Nanobody variants against an AraC family transcriptional regulator

The target is an AraC family transcriptional regulator from Pseudomonadota, possibly a single domain of it: MIPGGRCAVLRVVGNTDNLEPAALYLYRDWLPASGEEVRDFPLYCQRLAFLPEVPEHEAIAELFLPLK

The starting binder is a nanobody, numbered sequentially along its chain: QVQLVESGGGVVQPGRSLRLSCAASGSTSSIYSMGWYRQAPGKQRELVASIIIITGSTNYADSVKGRFTISRDNSKNTMYLQMNSLKPEDTAVYYCYANVPGIYDPNGNPDPAYWGQGTQVTVSS

Modelled complex:
Amino acid sequence: MIPGGRCAVLRVVGNTDNLEPAALYLYRDWLPASGEEVRDFPLYCQRLAFLPEVPEHEAIAELFLPLK
Amino acid sequence: QVQLVESGGGVVQPGRSLRLSCAASGSTSSIYSMGWYRQAPGKQRELVASIIIITGSTNYADSVKGRFTISRDNSKNTMYLQMNSLKPEDTAVYYCYANVPGIYDPNGNPDPAYWGQGTQVTVSS
């Protein structure tokens, strides 16, 4: 179940190995500088474009970090 | 907010090189990744190259691998695209983009990217 409300959203393009560094970036770098507070719900991912529909370098996912 | 300004486009003969620049200003510390898209007349916009700022990881379209190199000068908040061995099919408007985390509202879904105005690259004999 995806919660409603405010989220930080970060688009990640390319290899799925890029998802973990992007998630770490949101928690470790973006969040402390943002002045925002997270909700008690984990970060989640929505994949928008994947193989075989697009080549790997055009793959698109978005990470959502729920905010208060 | 982030503003992006491209430069370096022009008209060149096949086999020559160009270097595109994209200068970022504003809230540049929030930029996660930067890159280049291109769009030829009558075609869809396509990814050319991208770089993740914190890791330095690069991503290239198959059609440009080995010919184009994306790089960044951290001290100037400027990204470059070195385009070697240019071909007529590289003719397009090249757009710089910057990907930053955006705040999603449940009543809207803002685009998390900022775009430049574009710079024309024309490769013709």

Every structure and binding effect here is a computer prediction, not a measurement.

1. Binder S30, in CDR1, hydrogen-bonds through its backbone to target Y25. Is it true that S30G leaves binding unaffected? Yes, predicted binding is essentially unchanged, and the starting design remains the current lead. Glycine keeps the bond, which needs no side chain.

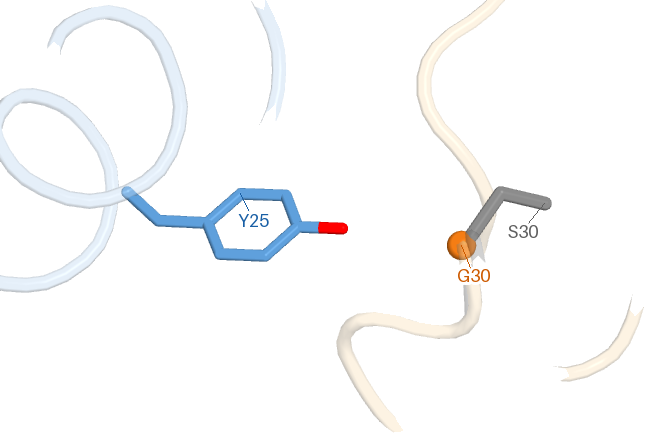
S30G beside target Y25, with the old side chain gray, the new one orange and target residues blue. Only one of the repeated predictions is pictured each time, with dashes for its possible hydrogen bonds; the text counts only contacts that most of the models share.

2. In the binder's CDR3, P101 rests against target L10, Y25, L26 and W30. Binder Y104 contacts target C7 and V9, sharing a backbone hydrogen bond with C7, and binder P112 grazes target V9, R11 and E62. Does P101V+Y104R+P112A hurt or help? It helps predicted binding greatly, and this variant becomes the current lead. V101 keeps proline's contacts and adds target A8. R104 retains the backbone bond and V9 contact and forms a salt bridge with target E62, while A112 has no lasting contact. Fuller hydrophobic packing and the charge pair probably contribute, though the mutations are not separated here.

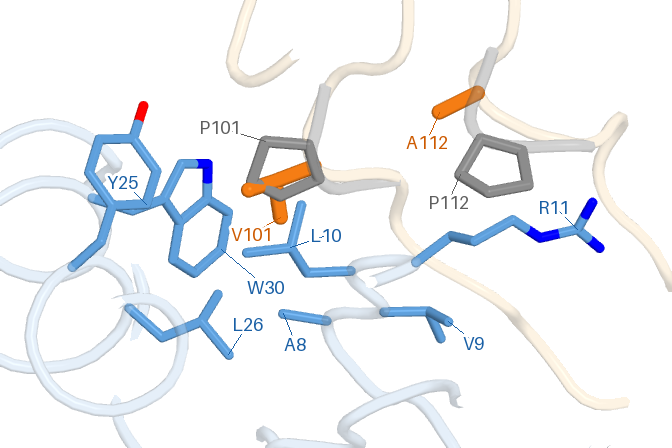
P101V+P112A near target A8, L10, R11, Y25, L26 and W30.

3. Binder N59, in CDR2, lies against target H57, and binder R104 engages target C7, V9 and E62. Does N59Y+R104D strengthen binding? No, predicted binding is far weaker. Y59 still meets H57, but D104 keeps only the backbone bond, and CDR2 loses its contacts with target N18. An acid replacing the partner of acidic E62 is a plausible cause, although N59Y may share the blame.

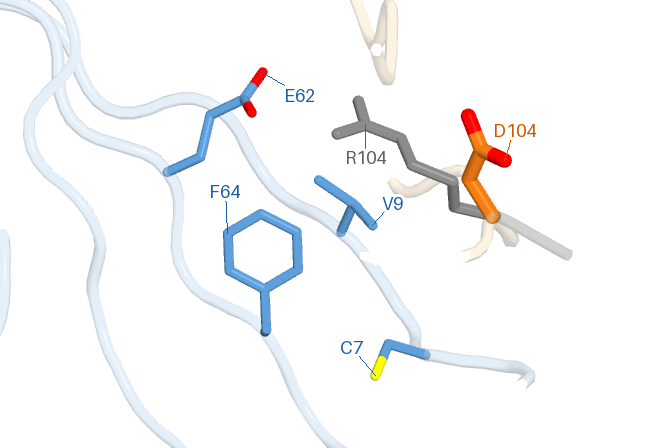
R104D with target C7, V9, E62 and F64.

4. Binder A113, in CDR3, has no consistent contact with the target. What is the expected outcome of A113T? Binding is likely comparable to the current lead, so the mutation is not kept. Threonine finds no stable partner here either, which may explain the indifference.

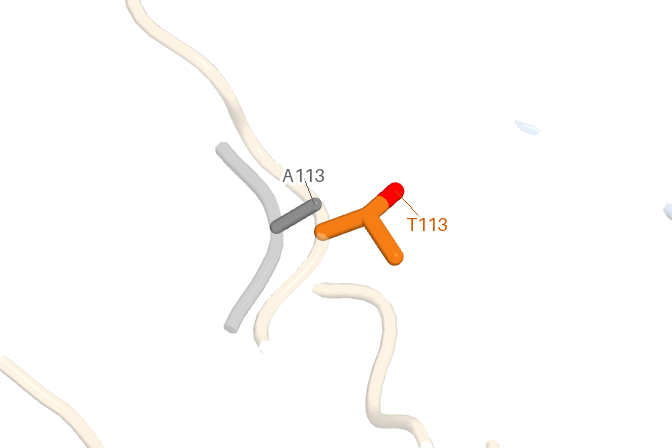
A113T, with no target residue near enough to draw.

5. In CDR2, binder T55 brushes target P21 and binder N59 meets target H57, while R104 in CDR3 contacts target C7, V9 and E62. Would T55I+N59Y+R104F tighten or loosen the grip? It is predicted to loosen it greatly. I55 settles against P21 and Y59 adds a hydrogen bond to H57, but F104 loses the V9 contact and the salt bridge. Contacts with target N18 and R6 also go, and the losses apparently outweigh the gains.

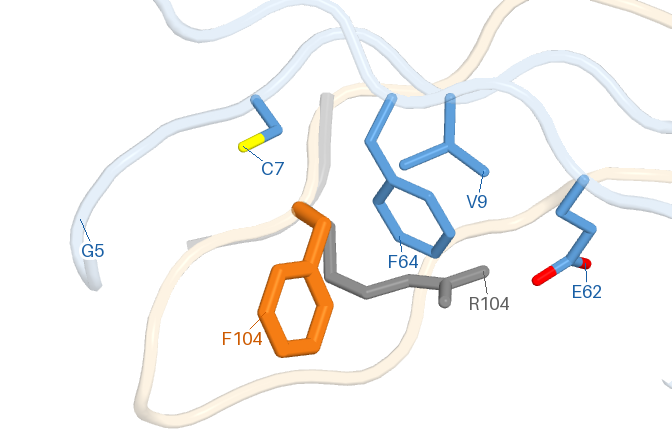
R104F with target G5, C7, V9, E62 and F64.

6. In the binder's CDR2, I52 leans on target N18 and S57 hydrogen-bonds to it. What is I52R+S57Y likely to do to binding? Likely diminish it. R52 bonds to the backbone of target V13 and G14, and Y57 contacts target N15. Both leave N18, however, and binder Y32 loses its bond to the backbone of target A22. The bulkier pair may shift how the nanobody sits.

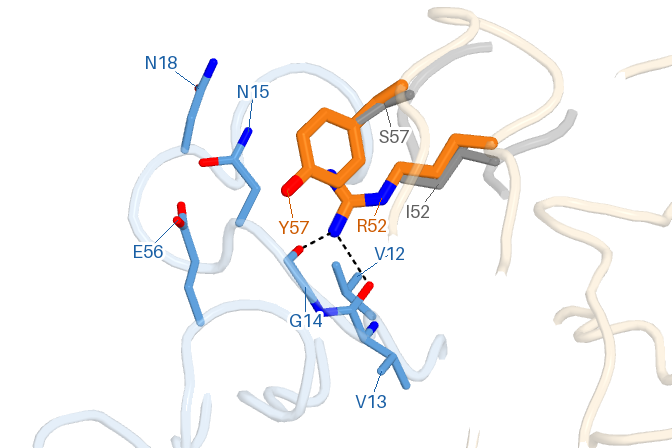
I52R+S57Y near target V13, G14, N15 and N18.

7. In CDR3, binder Y97 makes no lasting contact, while V101 nestles among target A8, L10, Y25, L26 and W30. Would Y97F+V101Y leave binding unaffected? No, predicted binding drops sharply. The complex cannot be modelled with confidence, so the new contacts are unknown. Tyrosine may be too large for a site that accepts proline and valine, but Y97F cannot be excluded.

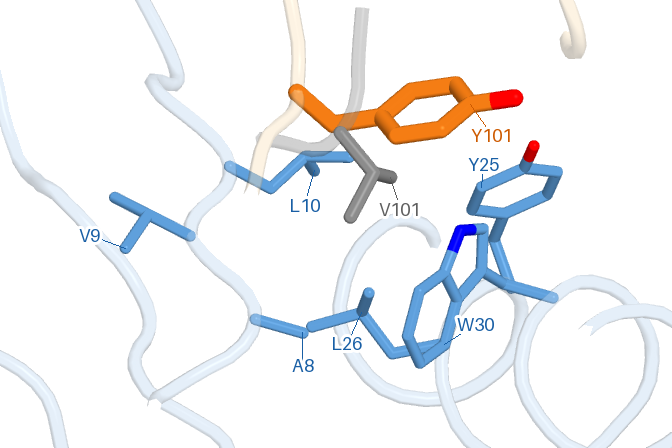
V101Y with target A8, L10, Y25, L26 and W30.

8. Binder S57 bonds to target N18, binder R104 pairs with target E62, and its CDR3 neighbor D105 has no regular partner. Does S57E+R104K+D105Q hurt or help? It hurts predicted binding. E57 loses touch with the target, and Q105 only skims target G5. K104 still contacts target C7 and V9 but forms no salt bridge. Arginine's reach and forked tip may matter beyond its charge, though the other mutations cloud the comparison.

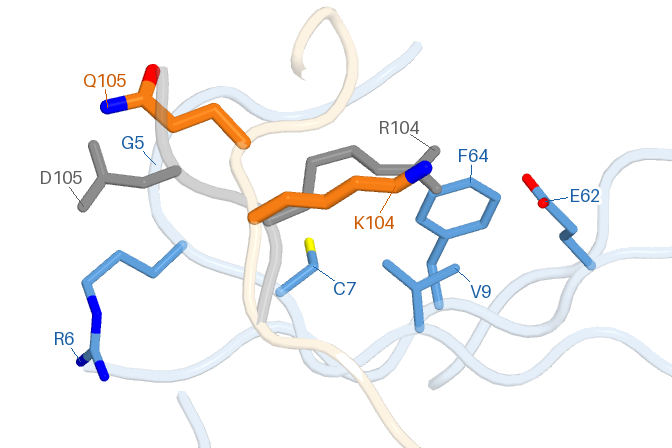
R104K+D105Q near target G5, C7, V9 and E62.

9. In CDR3, binder N99 grazes target R11, and binder G102 shares a backbone hydrogen bond with target V9. Does N99S+G102W strengthen binding? No, computed binding weakens. Both positions keep their contacts, but binder V101 leaves target Y25 and binder R104 loses its salt bridge. Accommodating tryptophan may distort the loop.

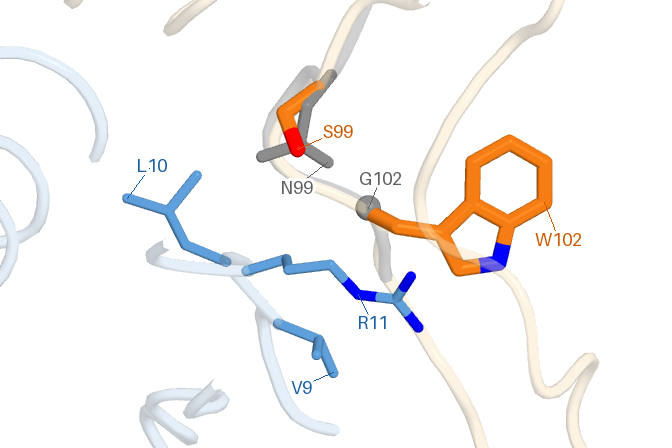
N99S+G102W with target V9, L10 and R11.

10. Binder S30 now only brushes target Y25. What outcome is expected for S30G in this setting? Binding is likely comparable to the current lead, and serine stays. Glycine touches Y25 just as lightly. The bond from binder S57 to target N18 disappears, suggesting that it is dispensable.

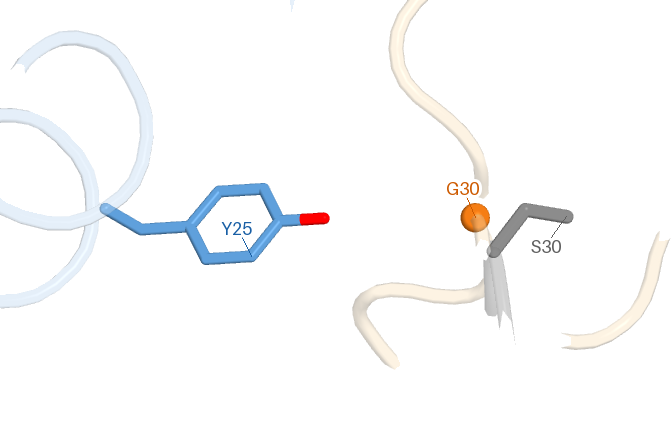
S30G next to target Y25.

11. Binder N59 rests on target H57, and binder G102 bonds to the backbone of target V9. Would N59D+G102V tighten or loosen the grip? It tightens the predicted grip, and this variant becomes the current lead. D59 scarcely reaches H57, and V102 keeps the backbone bond. Binder L47 and N99 gain packing against target E58 and R11 respectively, while contacts with target N18 and A8 fade and binder R104 approaches the similarly charged R11. Valine favors extended backbones and may steady the pairing with the target strand, but neither mutation is tested alone.

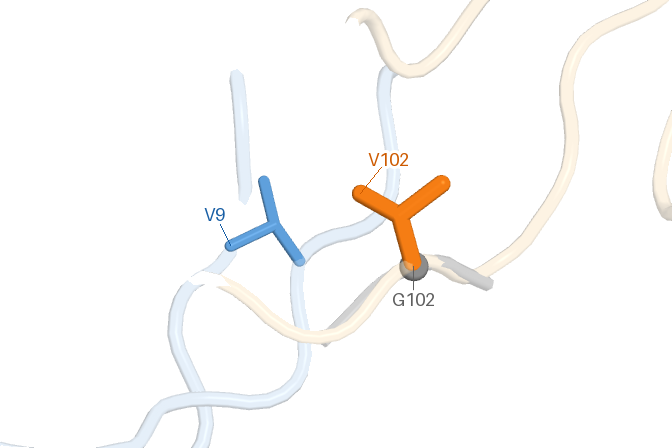
G102V beside target V9.

12. Binder D111, in CDR3, forms a salt bridge with target R11. What is D111S likely to do to binding? Likely nothing, and aspartate stays. S111 has no persistent contact, but binder A113 now meets R11, and binder R104 no longer crowds that positive charge. These shifts may offset the lost bridge.

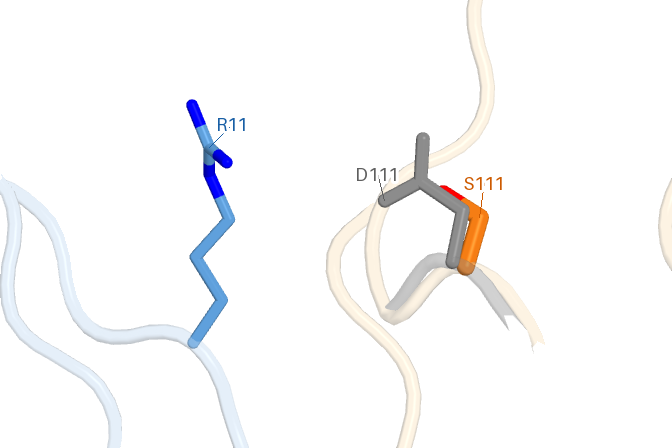
D111S near target R11.

13. In CDR3, binder Y97 now skims target V13, and binder I103 lies against target R6, W30 and L67. Is it true that Y97L+I103D leaves binding unaffected? No, predicted binding falls steeply. L97 makes no steady contact, and D103 gains a salt bridge with R6 but leaves W30 and L67 and sits near acidic target E36. Lost hydrophobic packing and repulsion probably outweigh the new bridge.

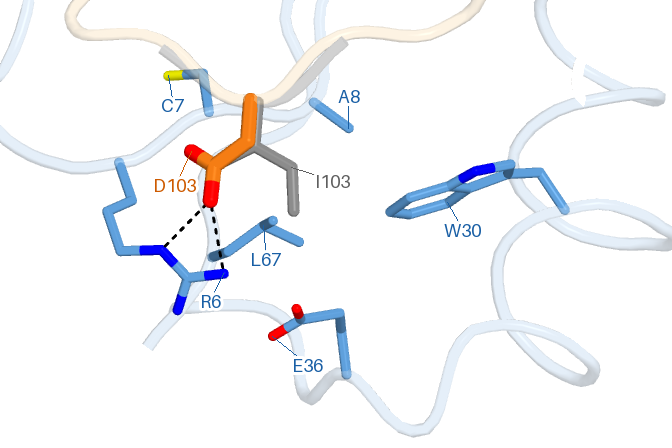
I103D with target R6, W30, E36 and L67.

14. With binder Y97 again grazing target V13 and binder I103 on target R6, W30 and L67, does Y97W+I103R hurt or help? It hurts modelled binding. W97 packs against V13. R103 keeps W30 and pairs with target E36, but loses L67 and lies near positive R6. Flanked by both charges, this site seems to suit a neutral side chain, though position 97 changes in both variants.

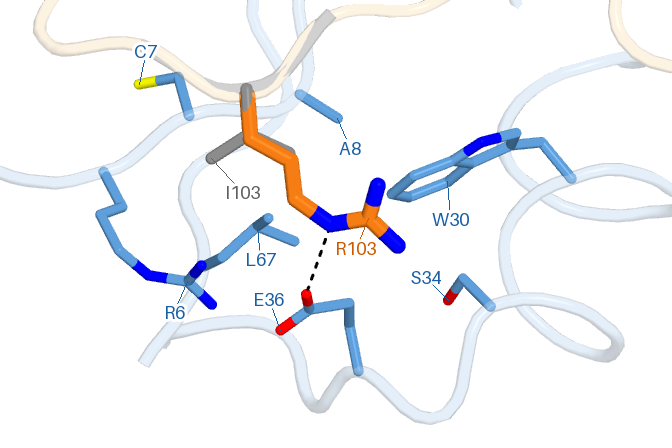
I103R with target R6, W30, E36 and L67.

15. Binder A113 now lightly touches target R11. Does A113T strengthen binding in this setting? Yes, predicted binding strengthens, and this variant becomes the current lead. T113 hydrogen-bonds to R11, presumably through its hydroxyl. The same mutation is neutral in variant 4, so the intervening N59D+G102V probably brings this partner within reach.

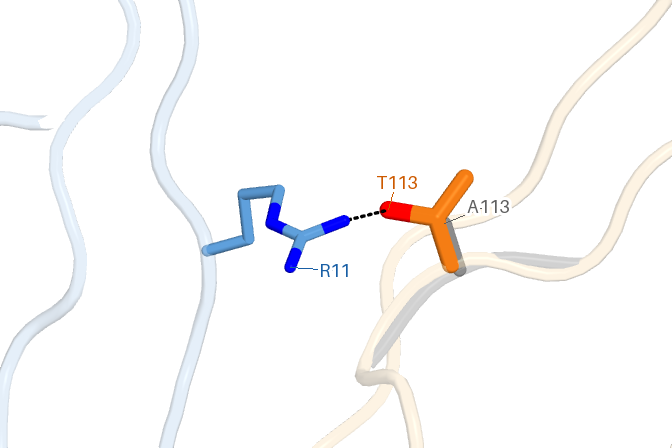
A113T beside target R11.

16. Binder R104 contacts target C7 and V9 and pairs with target E62, while lying near positive target R11. What is the expected outcome of R104Y? Binding is likely impaired relative to the current lead, so arginine stays. Tyrosine preserves the C7 bond and V9 contact but cannot form the salt bridge. This single mutation suggests that attraction to E62 outweighs repulsion from R11.

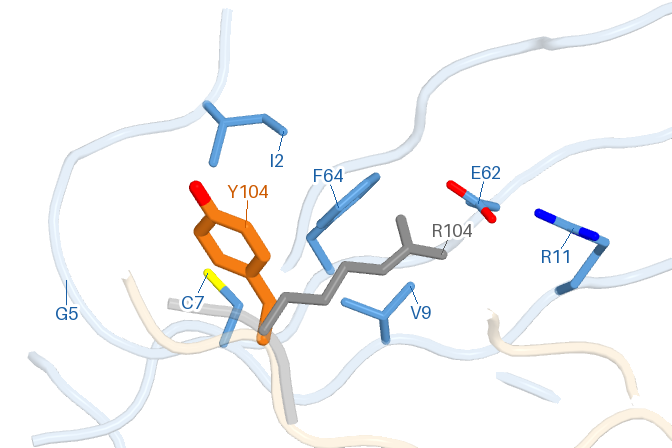
R104Y with target C7, V9, R11 and E62.

The best design carries N59D+P101V+G102V+Y104R+P112A+A113T and is predicted to bind far better than the start, through a confidently modelled interface: QVQLVESGGGVVQPGRSLRLSCAASGSTSSIYSMGWYRQAPGKQRELVASIIIITGSTDYADSVKGRFTISRDNSKNTMYLQMNSLKPEDTAVYYCYANVVVIRDPNGNPDATYWGQGTQVTVSS

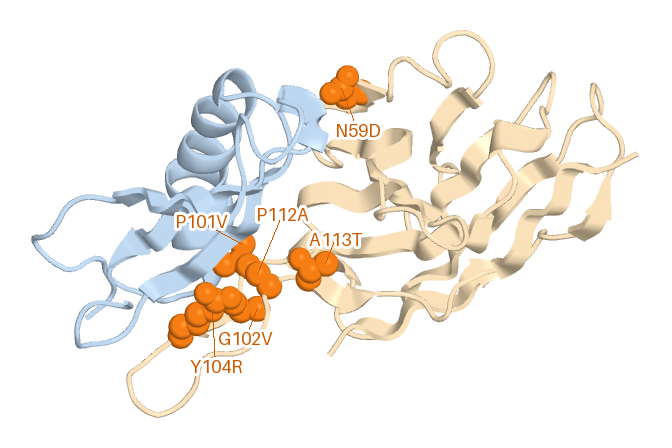
The final complex, with the target pale blue, the binder pale orange and side chains that differ from the start as orange spheres.

The predictions favor a binder whose CDR3 pairs with the target strand, through backbone bonds from positions 102 and 104 to target V9 and C7. They favor a compact hydrophobic residue at 101 against target L10, L26 and W30, isoleucine at 103 against target W30 and L67, and arginine at 104 for target E62. Valine at 102 is favored together with aspartate at 59, and in that setting threonine at 113 adds a bond to target R11. Outside CDR3, binder Y32 and I54 cover target Y25, and framework L47 meets target H57 and E58.

The predictions disfavor replacing binder R104. They also disfavor variants with large aromatics at 101 or 102, either charge at 103, tyrosine at 59 or a bulky pair at 52 and 57, although that evidence comes from combined mutations.